# Designing a minibinder against a Burkholderiaceae lysozyme

The target is a lysozyme from Burkholderiaceae.

Target sequence: MAVNNLIASQSCVDRIKATEELRLVGYLCPAGVPTDGWGHTGPEVRVGRQITLATAQANFDGDLYRKAEQPILNSVKVPLNQNQFDALVSLVFNIGAGNFASSTLLQKLNNRDYAGAAGQFLVWNKVRDPHTKQLVVSNGLSARRAAEKATFETAVA

Starting minibinder: MDEKDFEKYLKKFYRYLIRYLYEKFKKSKKGKKSSYKSFQKIADKLYKIYQKFLKKFKKIFFKKQ

Predicted structure:
């Protein structure tokens, strides 16, 4: 049975959407994957096919749940407040449920080491350089991780 | 409750319905093979109903004096 029963706040949703361009006509992302909406992929996506805003919204809500909210609710065994949950949703949506499941962050969090878990946000700040194939620090990701850490550490009023 | 608060709560309720629908679909045998086509059809209709309800409610209860 899950310890937490939370849903990402609207401000969290808005911030995640701001990191994604809304595209209502399907296209190929740089990795060659058919994509539409807010970064939505799947076997039903067709390059050149137009979807409605309603469909894009429903797909985003489903993706947010499947990719981030559900993994957090299933794997975090300690109480979270709304700010902690929002921060984790933003992180996990970006890094993926697999990386989260094996993370030091999750391990520390489940040992009730909230401060240690907060620090672990900062380690997820690298991207693979497409030319060298090496992991390099992204200033954009570093800034995002710091903001997420700050959100995680903000007391709920 | 003002109009922003109402919109916020209604949107949160809609998102809980999407979560519930996803869980029911995932537990069904069809969820593994149909991908998300059936889920998306129902979710799209639910989004449109939510938007229609929000618009009508705001018109009835939050019109200016």
């Amino acid at each position: 049975m899950a310890v937490n029963n939370l849903i990402a706040s609207q401000s969290c949703v808005d911030r995640i959407k701001a990191t994604e361009e809304l595209r209502l006509v399907g296209y190929l992302c740089p990795a060659g994957v058919p994509t539409d909406g807010w970064g939505h992929t799947g076997p039903e996506v067709r390059v050149g096919r137009q979807i409605t805003l309603a469909t894009a919204q429903a797909n985003f809500d489903g993706d947010l749940y499947r990719k981030a909210e559900q993994p957090i609710l299933n794997s975090v065994k300690v109480p979270l407040n709304q700010n902690q949950f929002d921060a984790l949703v933003s992180l996990v949506f970006n890094i993926g449920a697999g990386n989260f499941a094996s993370s030091t962050l999750l391990q520390k969090l489940n040992n009730r080491d909230y401060a240690g878990a907060a620090g672990q946000f900062l380690v997820w700040n690298k991207v693979r350089d497409p030319h060298t194939k090496q992991l390099v620090v992204s200033n954009g990701l570093s800034a995002r991780r710091a903001a997420e850490k700050a959100t995680f550490e903000t007391a709920v009023a | 409750m003002d109009e922003k608060d109402f919109e916020k709560y209604l949107k949160k309720f809609y998102r809980y319905l999407i979560r519930y629908l996803y869980e029911k679909f995932k537990k069904s045998k069809k969820g593994k093979k149909s991908s998300y086509k059936s889920f998306q059809k129902i979710a799209d209709k639910l989004y449109k109903i939510y938007q229609k309800f929000l618009k009508k409610f705001k018109k009835i209860f939050f019109k200016k004096q």

Every structure here, and every gain, loss or lack of change in affinity, is a computational estimate rather than a measurement.

## 1. Q40E

Gln40, in the binder's second helix, only grazes the target's Glu44 and Asn59. With glutamate here, predicted affinity increases, and this mutant becomes the working design.

Glu40 forms a salt bridge with the target's Arg49 and rests against Thr55. These gains probably outweigh the cost of putting a negative charge near Glu44.

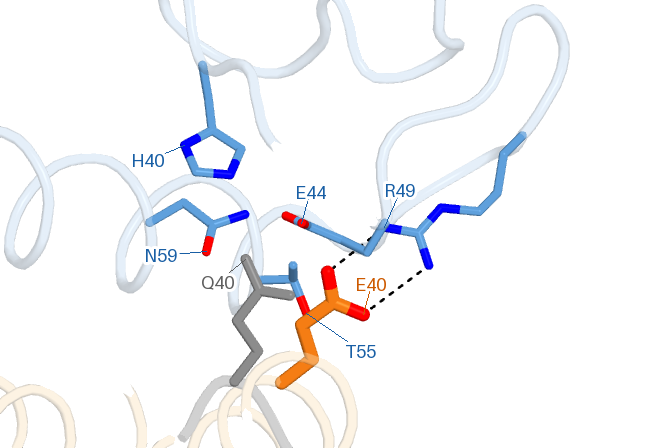
Q40E (old side chain gray, new one orange) beside target residues His40, Glu44, Arg49, Thr55 and Asn59 (blue). The close-ups each come from a single predicted structure, whose polar contacts are dashed; the discussion ignores those that don't recur across predictions.

## 2. R15A

Arg15, in the binder's first helix, lies against the target's Ile7, hydrogen-bonds to the Ala8 backbone and pairs with Asp61. The predicted effect of alanine is strongly negative, so Arg15 stays.

The mutant cannot be placed reliably on the target. A methyl group is presumably too small to replace any of those interactions.

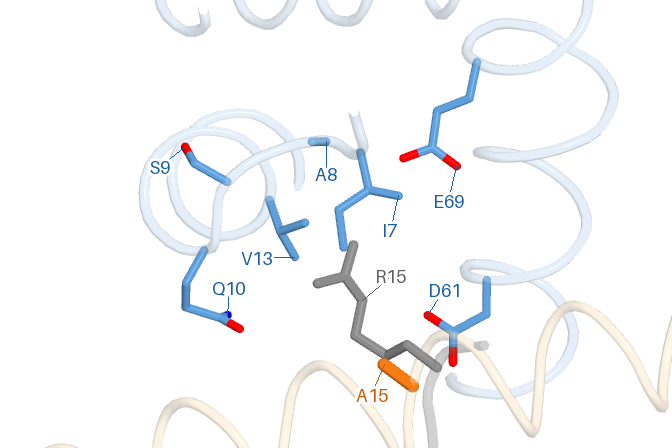
R15A, with target residues including Ile7, Ala8 and Asp61.

## 3. R19K

One turn along, the binder's Arg19 contacts the target's Ile7 and Tyr65, forms a salt bridge with Glu69 and hydrogen-bonds to the Leu6 backbone. Predicted affinity decreases with lysine, and the change is dropped.

Lys19 keeps the packing and the salt bridge, but its backbone hydrogen bond goes to the target's Asp61 instead. Arginine's broad guanidinium group may be better at engaging Leu6 and Glu69 together.

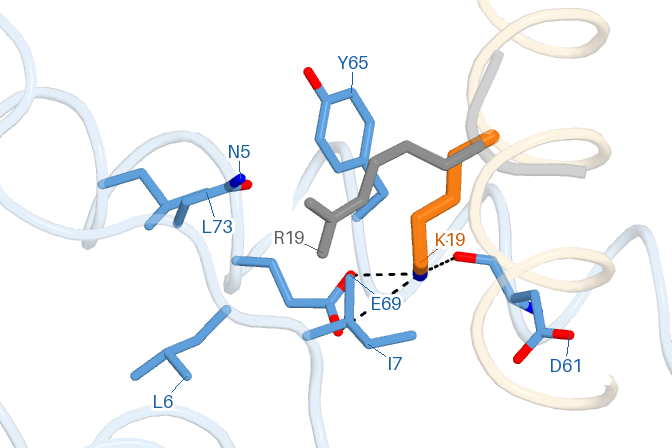
R19K, with target residues including Leu6, Ile7, Tyr65 and Glu69.

## 4. R15L

Leucine replaces the binder's Arg15, which touches the target's Ile7, Ala8 and Asp61. The predicted effect is negative, and the working design is unchanged.

Leu15 leans against Asp61, without arginine's polar bonds or its Ile7 contact. The binder's neighboring Tyr16 also loses Ile7, so poorer coverage of this hydrophobic residue is a plausible cause.

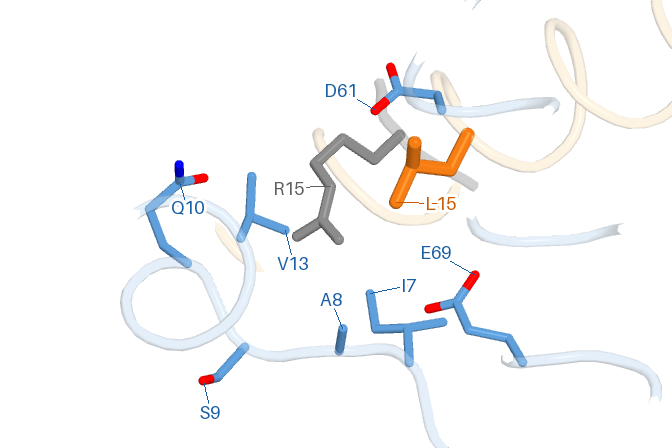
R15L, with target residues including Ile7, Ala8 and Asp61.

## 5. Y22V

The binder's Tyr22, in the first helix, lies across the target's Gly62, Tyr65 and Arg66, with a hydrogen bond to Arg66. Valine brings a large increase in predicted affinity and joins Q40E in the working design.

Val22 touches the same residues without the hydrogen bond, and the binder's Arg15 loses its salt bridge to Asp61. The contacts alone do not explain the gain. Perhaps a compact side chain lets the helices seat together more comfortably.

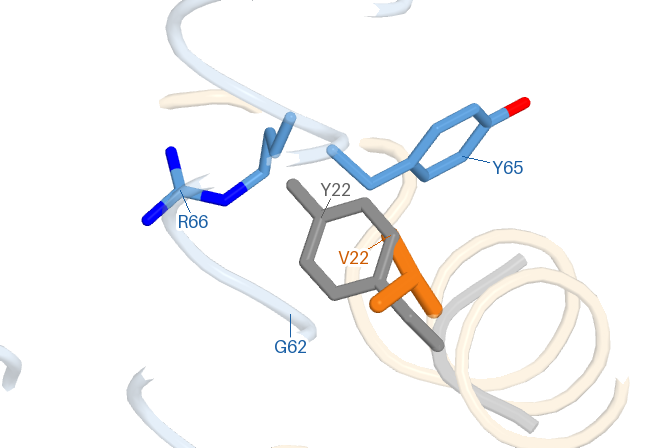
Y22V against the target's Gly62, Tyr65 and Arg66.

## 6. K11E/F39R

The binder's Lys11 brushes the target's Gln10, Gln57 and Asp61, while Phe39 in the second helix rests on Ala58. Changing both sharply decreases predicted affinity, and neither change is kept.

No dependable binding arrangement emerges. Glu11 might repel Asp61, or Arg39 might bury a charge in a nonpolar spot, but this mutant cannot separate the two.

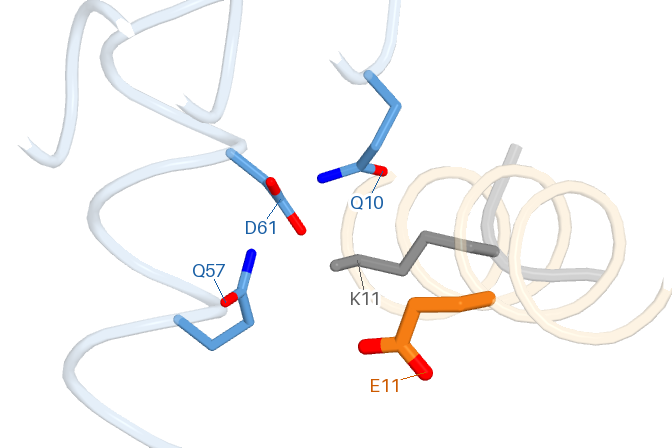
K11E near the target's Gln10, Gln57 and Asp61.

## 7. K32E/K33L

Lys32, in the binder's connecting loop, just reaches the target's Pro43. Lys33, at the start of the second helix, sits against Pro43 near the positively charged Arg46. The pair has a positive predicted effect, and both changes enter the working design.

Glu32 remains peripheral, while Leu33 covers the target's Pro43 and Glu44. Better packing and less repulsion from Arg46 are likely reasons, though neither change is tested alone.

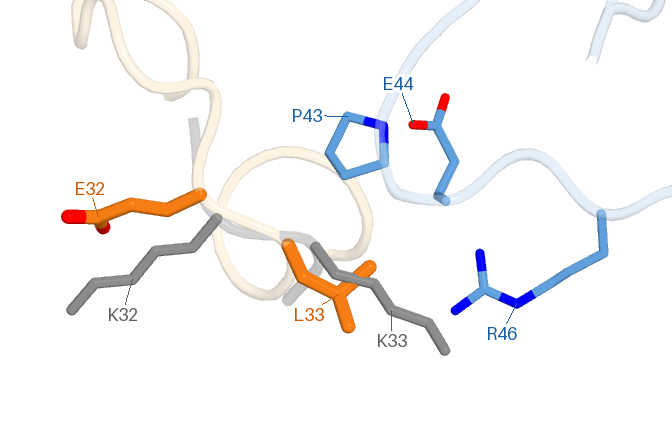
K32E/K33L beside the target's Pro43, Glu44 and Arg46.

## 8. E32Q/L33S

The binder's Glu32 skims the target's Pro43, and Leu33 contacts Pro43 and Glu44. With glutamine and serine in their places, predicted affinity decreases, so Glu32 and Leu33 remain.

Gln32 is equally peripheral, and Ser33 reaches only Pro43. Both residues are neutral, which suggests that removing positive charge is not the whole story here. Leucine's nonpolar bulk, the acid at position 32, or both may contribute.

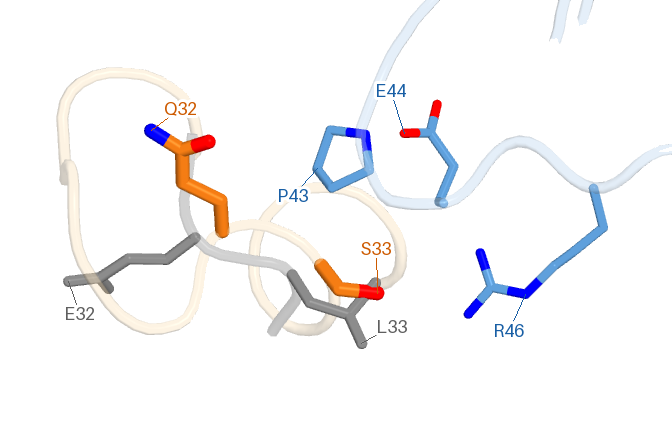
E32Q/L33S beside the target's Pro43, Glu44 and Arg46.

## 9. F39Y

The binder's Phe39 now makes only glancing contact with the target's Ala58, Asn59 and Gly62. Adding a hydroxyl has a negative predicted effect, and phenylalanine is retained.

Tyr39 has the same faint contacts, so they offer no explanation. Possibly the hydroxyl gives up water without finding a partner.

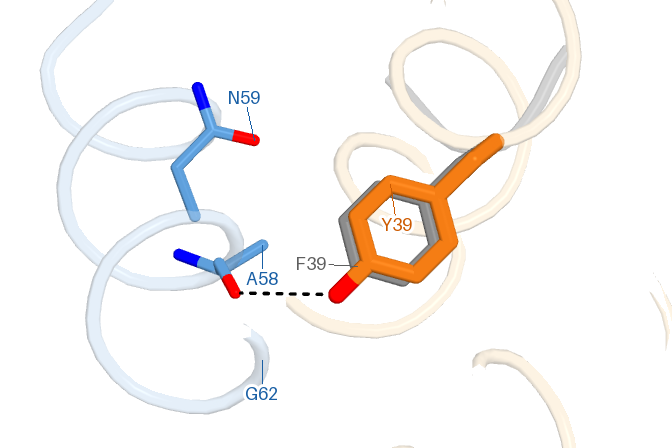
F39Y near the target's Ala58, Asn59 and Gly62.

## 10. K64Q

Lys64, in the binder's C-terminal tail, has no lasting contact with the target. Predicted affinity is essentially unchanged with glutamine, and the working design keeps lysine.

Gln64 makes no stable contact either, which fits a position away from the interface.

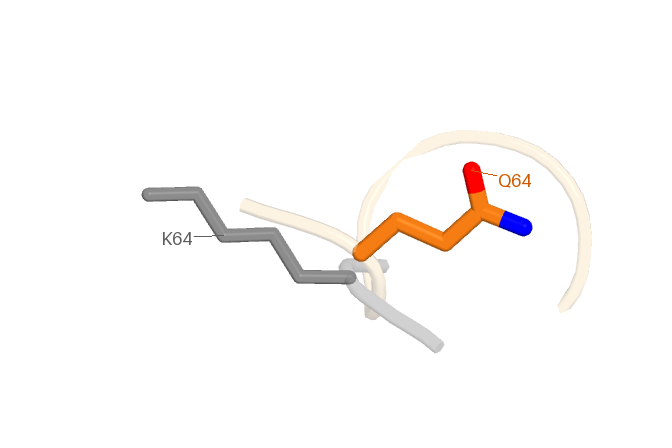
K64Q, with no target residue close enough to show.

## 11. Y36V

Tyr36, in the binder's second helix, spans the target's loop residues Gly42, Pro43 and Glu44. The predicted effect of valine is strongly negative, so Tyr36 stays.

Val36 reaches only Glu44, and the binder's Leu33 loses Pro43 as well. This loop appears to need a broad side chain, so the swap that helps at position 22 does not transfer.

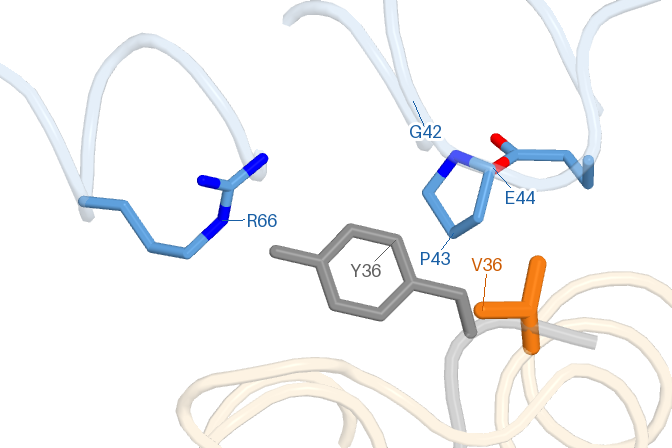
Y36V beside the target's Gly42, Pro43, Glu44 and Arg66.

## 12. R19I

Isoleucine replaces the binder's Arg19, which links the target's Leu6, Ile7, Tyr65 and Glu69. Predicted affinity decreases steeply, and the mutant is set aside.

Ile19 retains only Tyr65. The binder's Arg15 shifts from Ile7 and Ala8 to Asp61, and Val22 loses Tyr65. Taken with the milder loss for lysine, this suggests that position 19 needs both length and positive charge.

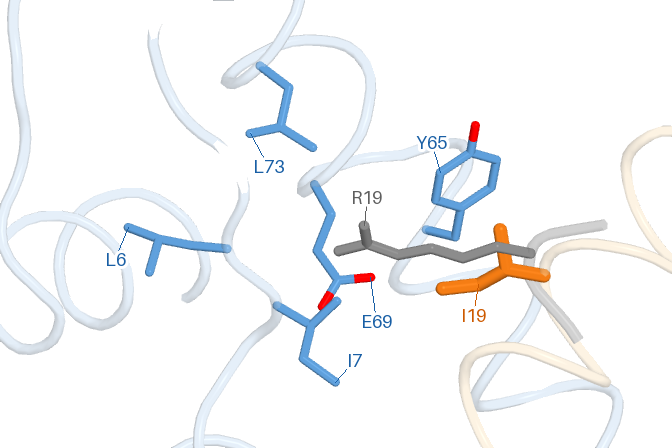
R19I, with target residues including Leu6, Ile7, Tyr65 and Glu69.

## 13. E40N

The binder's Glu40 pairs with the target's Arg49 and touches Thr55, close to the like-charged Glu44. For asparagine the predicted effect is negative, and glutamate remains.

Asn40 hydrogen-bonds to the target's Glu44 but loses Arg49 and Thr55. Both amides tried here trail glutamate, suggesting that the salt bridge and packing are worth the nearby repulsion.

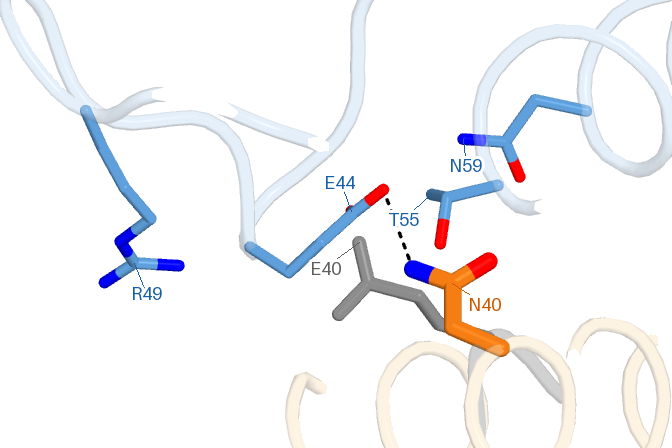
E40N among the target's Glu44, Arg49, Thr55 and Asn59.

## 14. F39Y/D44E

In the binder's second helix, Phe39 grazes the target's Ala58, Asn59 and Gly62, and Asp44 hydrogen-bonds to Thr52 and Thr55. Together the changes decrease predicted affinity, and neither is carried forward.

The binder's new Glu44 keeps those hydrogen bonds and adds packing with Ala54 and Thr55, while Tyr39 slips away from Ala58. F39Y is unfavorable alone and could account for the loss, so the longer acid's own effect is unclear.

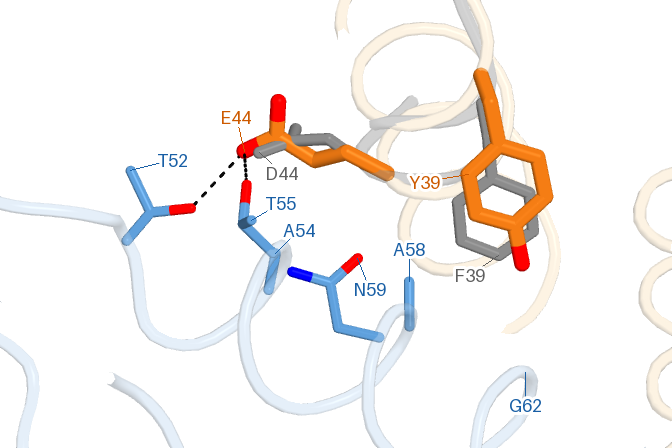
F39Y/D44E, with target residues including Thr52, Ala54, Thr55 and Asn59.

## 15. R15V

The binder's Arg15 contacts the target's Ile7 and the Ala8 backbone, and its salt bridge is now with Glu69. Valine has a roughly neutral predicted effect, so the working design keeps arginine.

Val15 loses the polar bonds but holds on to Ile7, and the binder's Tyr16 gains a hydrogen bond to the target's Asn5. Covering Ile7 may therefore matter more than charge here: leucine misses it, and alanine is probably too small. Those two were tested on an earlier working design, however.

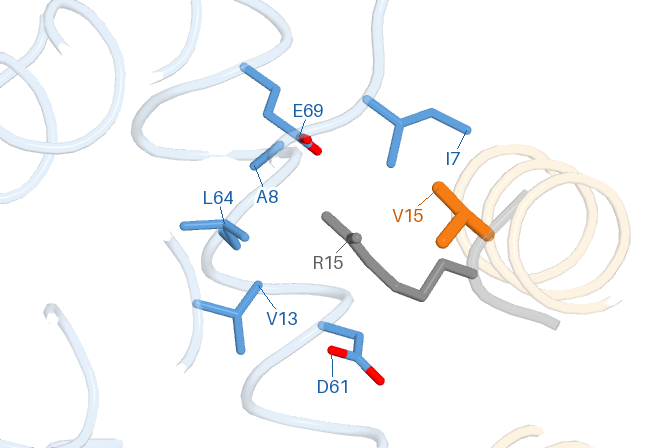
R15V, with target residues including Ile7, Ala8 and Glu69.

## 16. F39Y/Y47F

The binder's Phe39 lightly touches the target's Ala58, Asn59 and Gly62, while Tyr47, further along the second helix, rests against Ala54 and Gln57. The result is a large decrease in predicted affinity, and both changes are discarded.

Phe47 keeps tyrosine's contacts, and Tyr39 grazes only Gly62. The loss exceeds that of F39Y alone, which suggests that removing the Tyr47 hydroxyl adds a cost, at least in this pairing. The contacts do not reveal why.

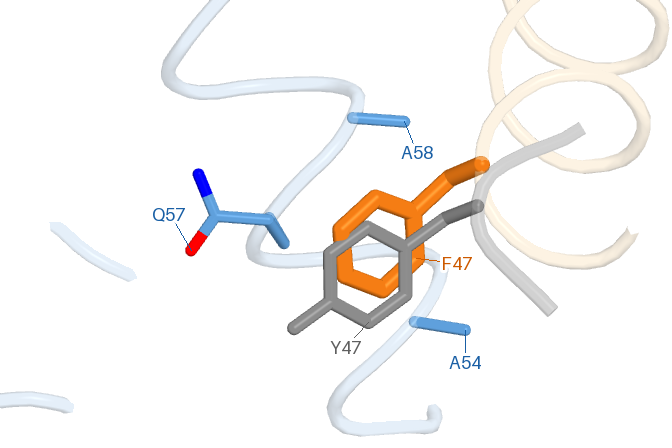
Y47F beside the target's Ala54, Gln57 and Ala58.

## 17. R15T/F39I

The binder's Arg15 engages the target's Ile7, Ala8 and Glu69, and Phe39 sits loosely by Ala58, Asn59 and Gly62. Threonine and isoleucine together have a strongly negative predicted effect, leaving the working design as it is.

The modelled complex is too uncertain to read contacts from. Threonine resembles valine in shape but is more polar and may suit Ile7 less well, while isoleucine removes an aromatic ring. Either or both could be responsible.

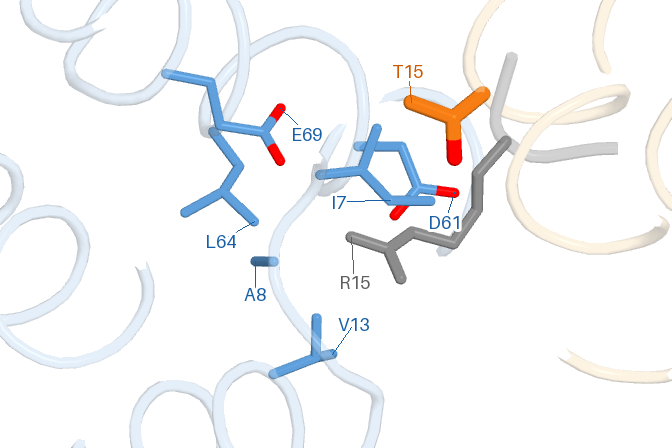
R15T, with target residues including Ile7, Ala8 and Glu69.

## What this target wants from a binder

The best design is mutant 7, carrying Y22V/K32E/K33L/Q40E. Its predicted affinity is far higher than that of the starting minibinder, and its interface is modelled with confidence.

Final sequence: MDEKDFEKYLKKFYRYLIRYLVEKFKKSKKGELSSYKSFEKIADKLYKIYQKFLKKFKKIFFKKQ

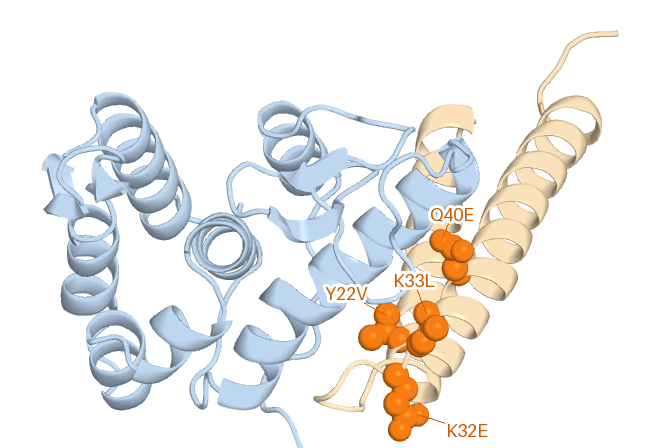
The final complex, with the target pale blue, the binder pale orange and the side chains that differ from the start as orange spheres.

On the binder's first helix, the predictions favor arginine at 19, reaching the target's Leu6 backbone and Glu69 while lying against Ile7 and Tyr65. Position 15 appears to need a side chain that covers Ile7, as arginine and valine do. At 22, compact valine is preferred to tyrosine against Gly62, Tyr65 and Arg66.

On the second helix, they favor Leu33 (tested together with Glu32) and the broad ring of Tyr36 over the target's loop from Gly42 to Glu44, plus glutamate at 40 to pair with Arg49. The binder's Asp44 hydrogen-bonds to Thr52 and Thr55, and Tyr47 covers Ala54 and Gln57, though neither is changed alone. Phe39 is worth keeping despite its light contacts, since every mutant that replaces it has lower predicted affinity.

The predictions argue against alanine or leucine at binder position 15, shorter or uncharged residues at 19, valine at 36, tyrosine at 39 and neutral amides at 40.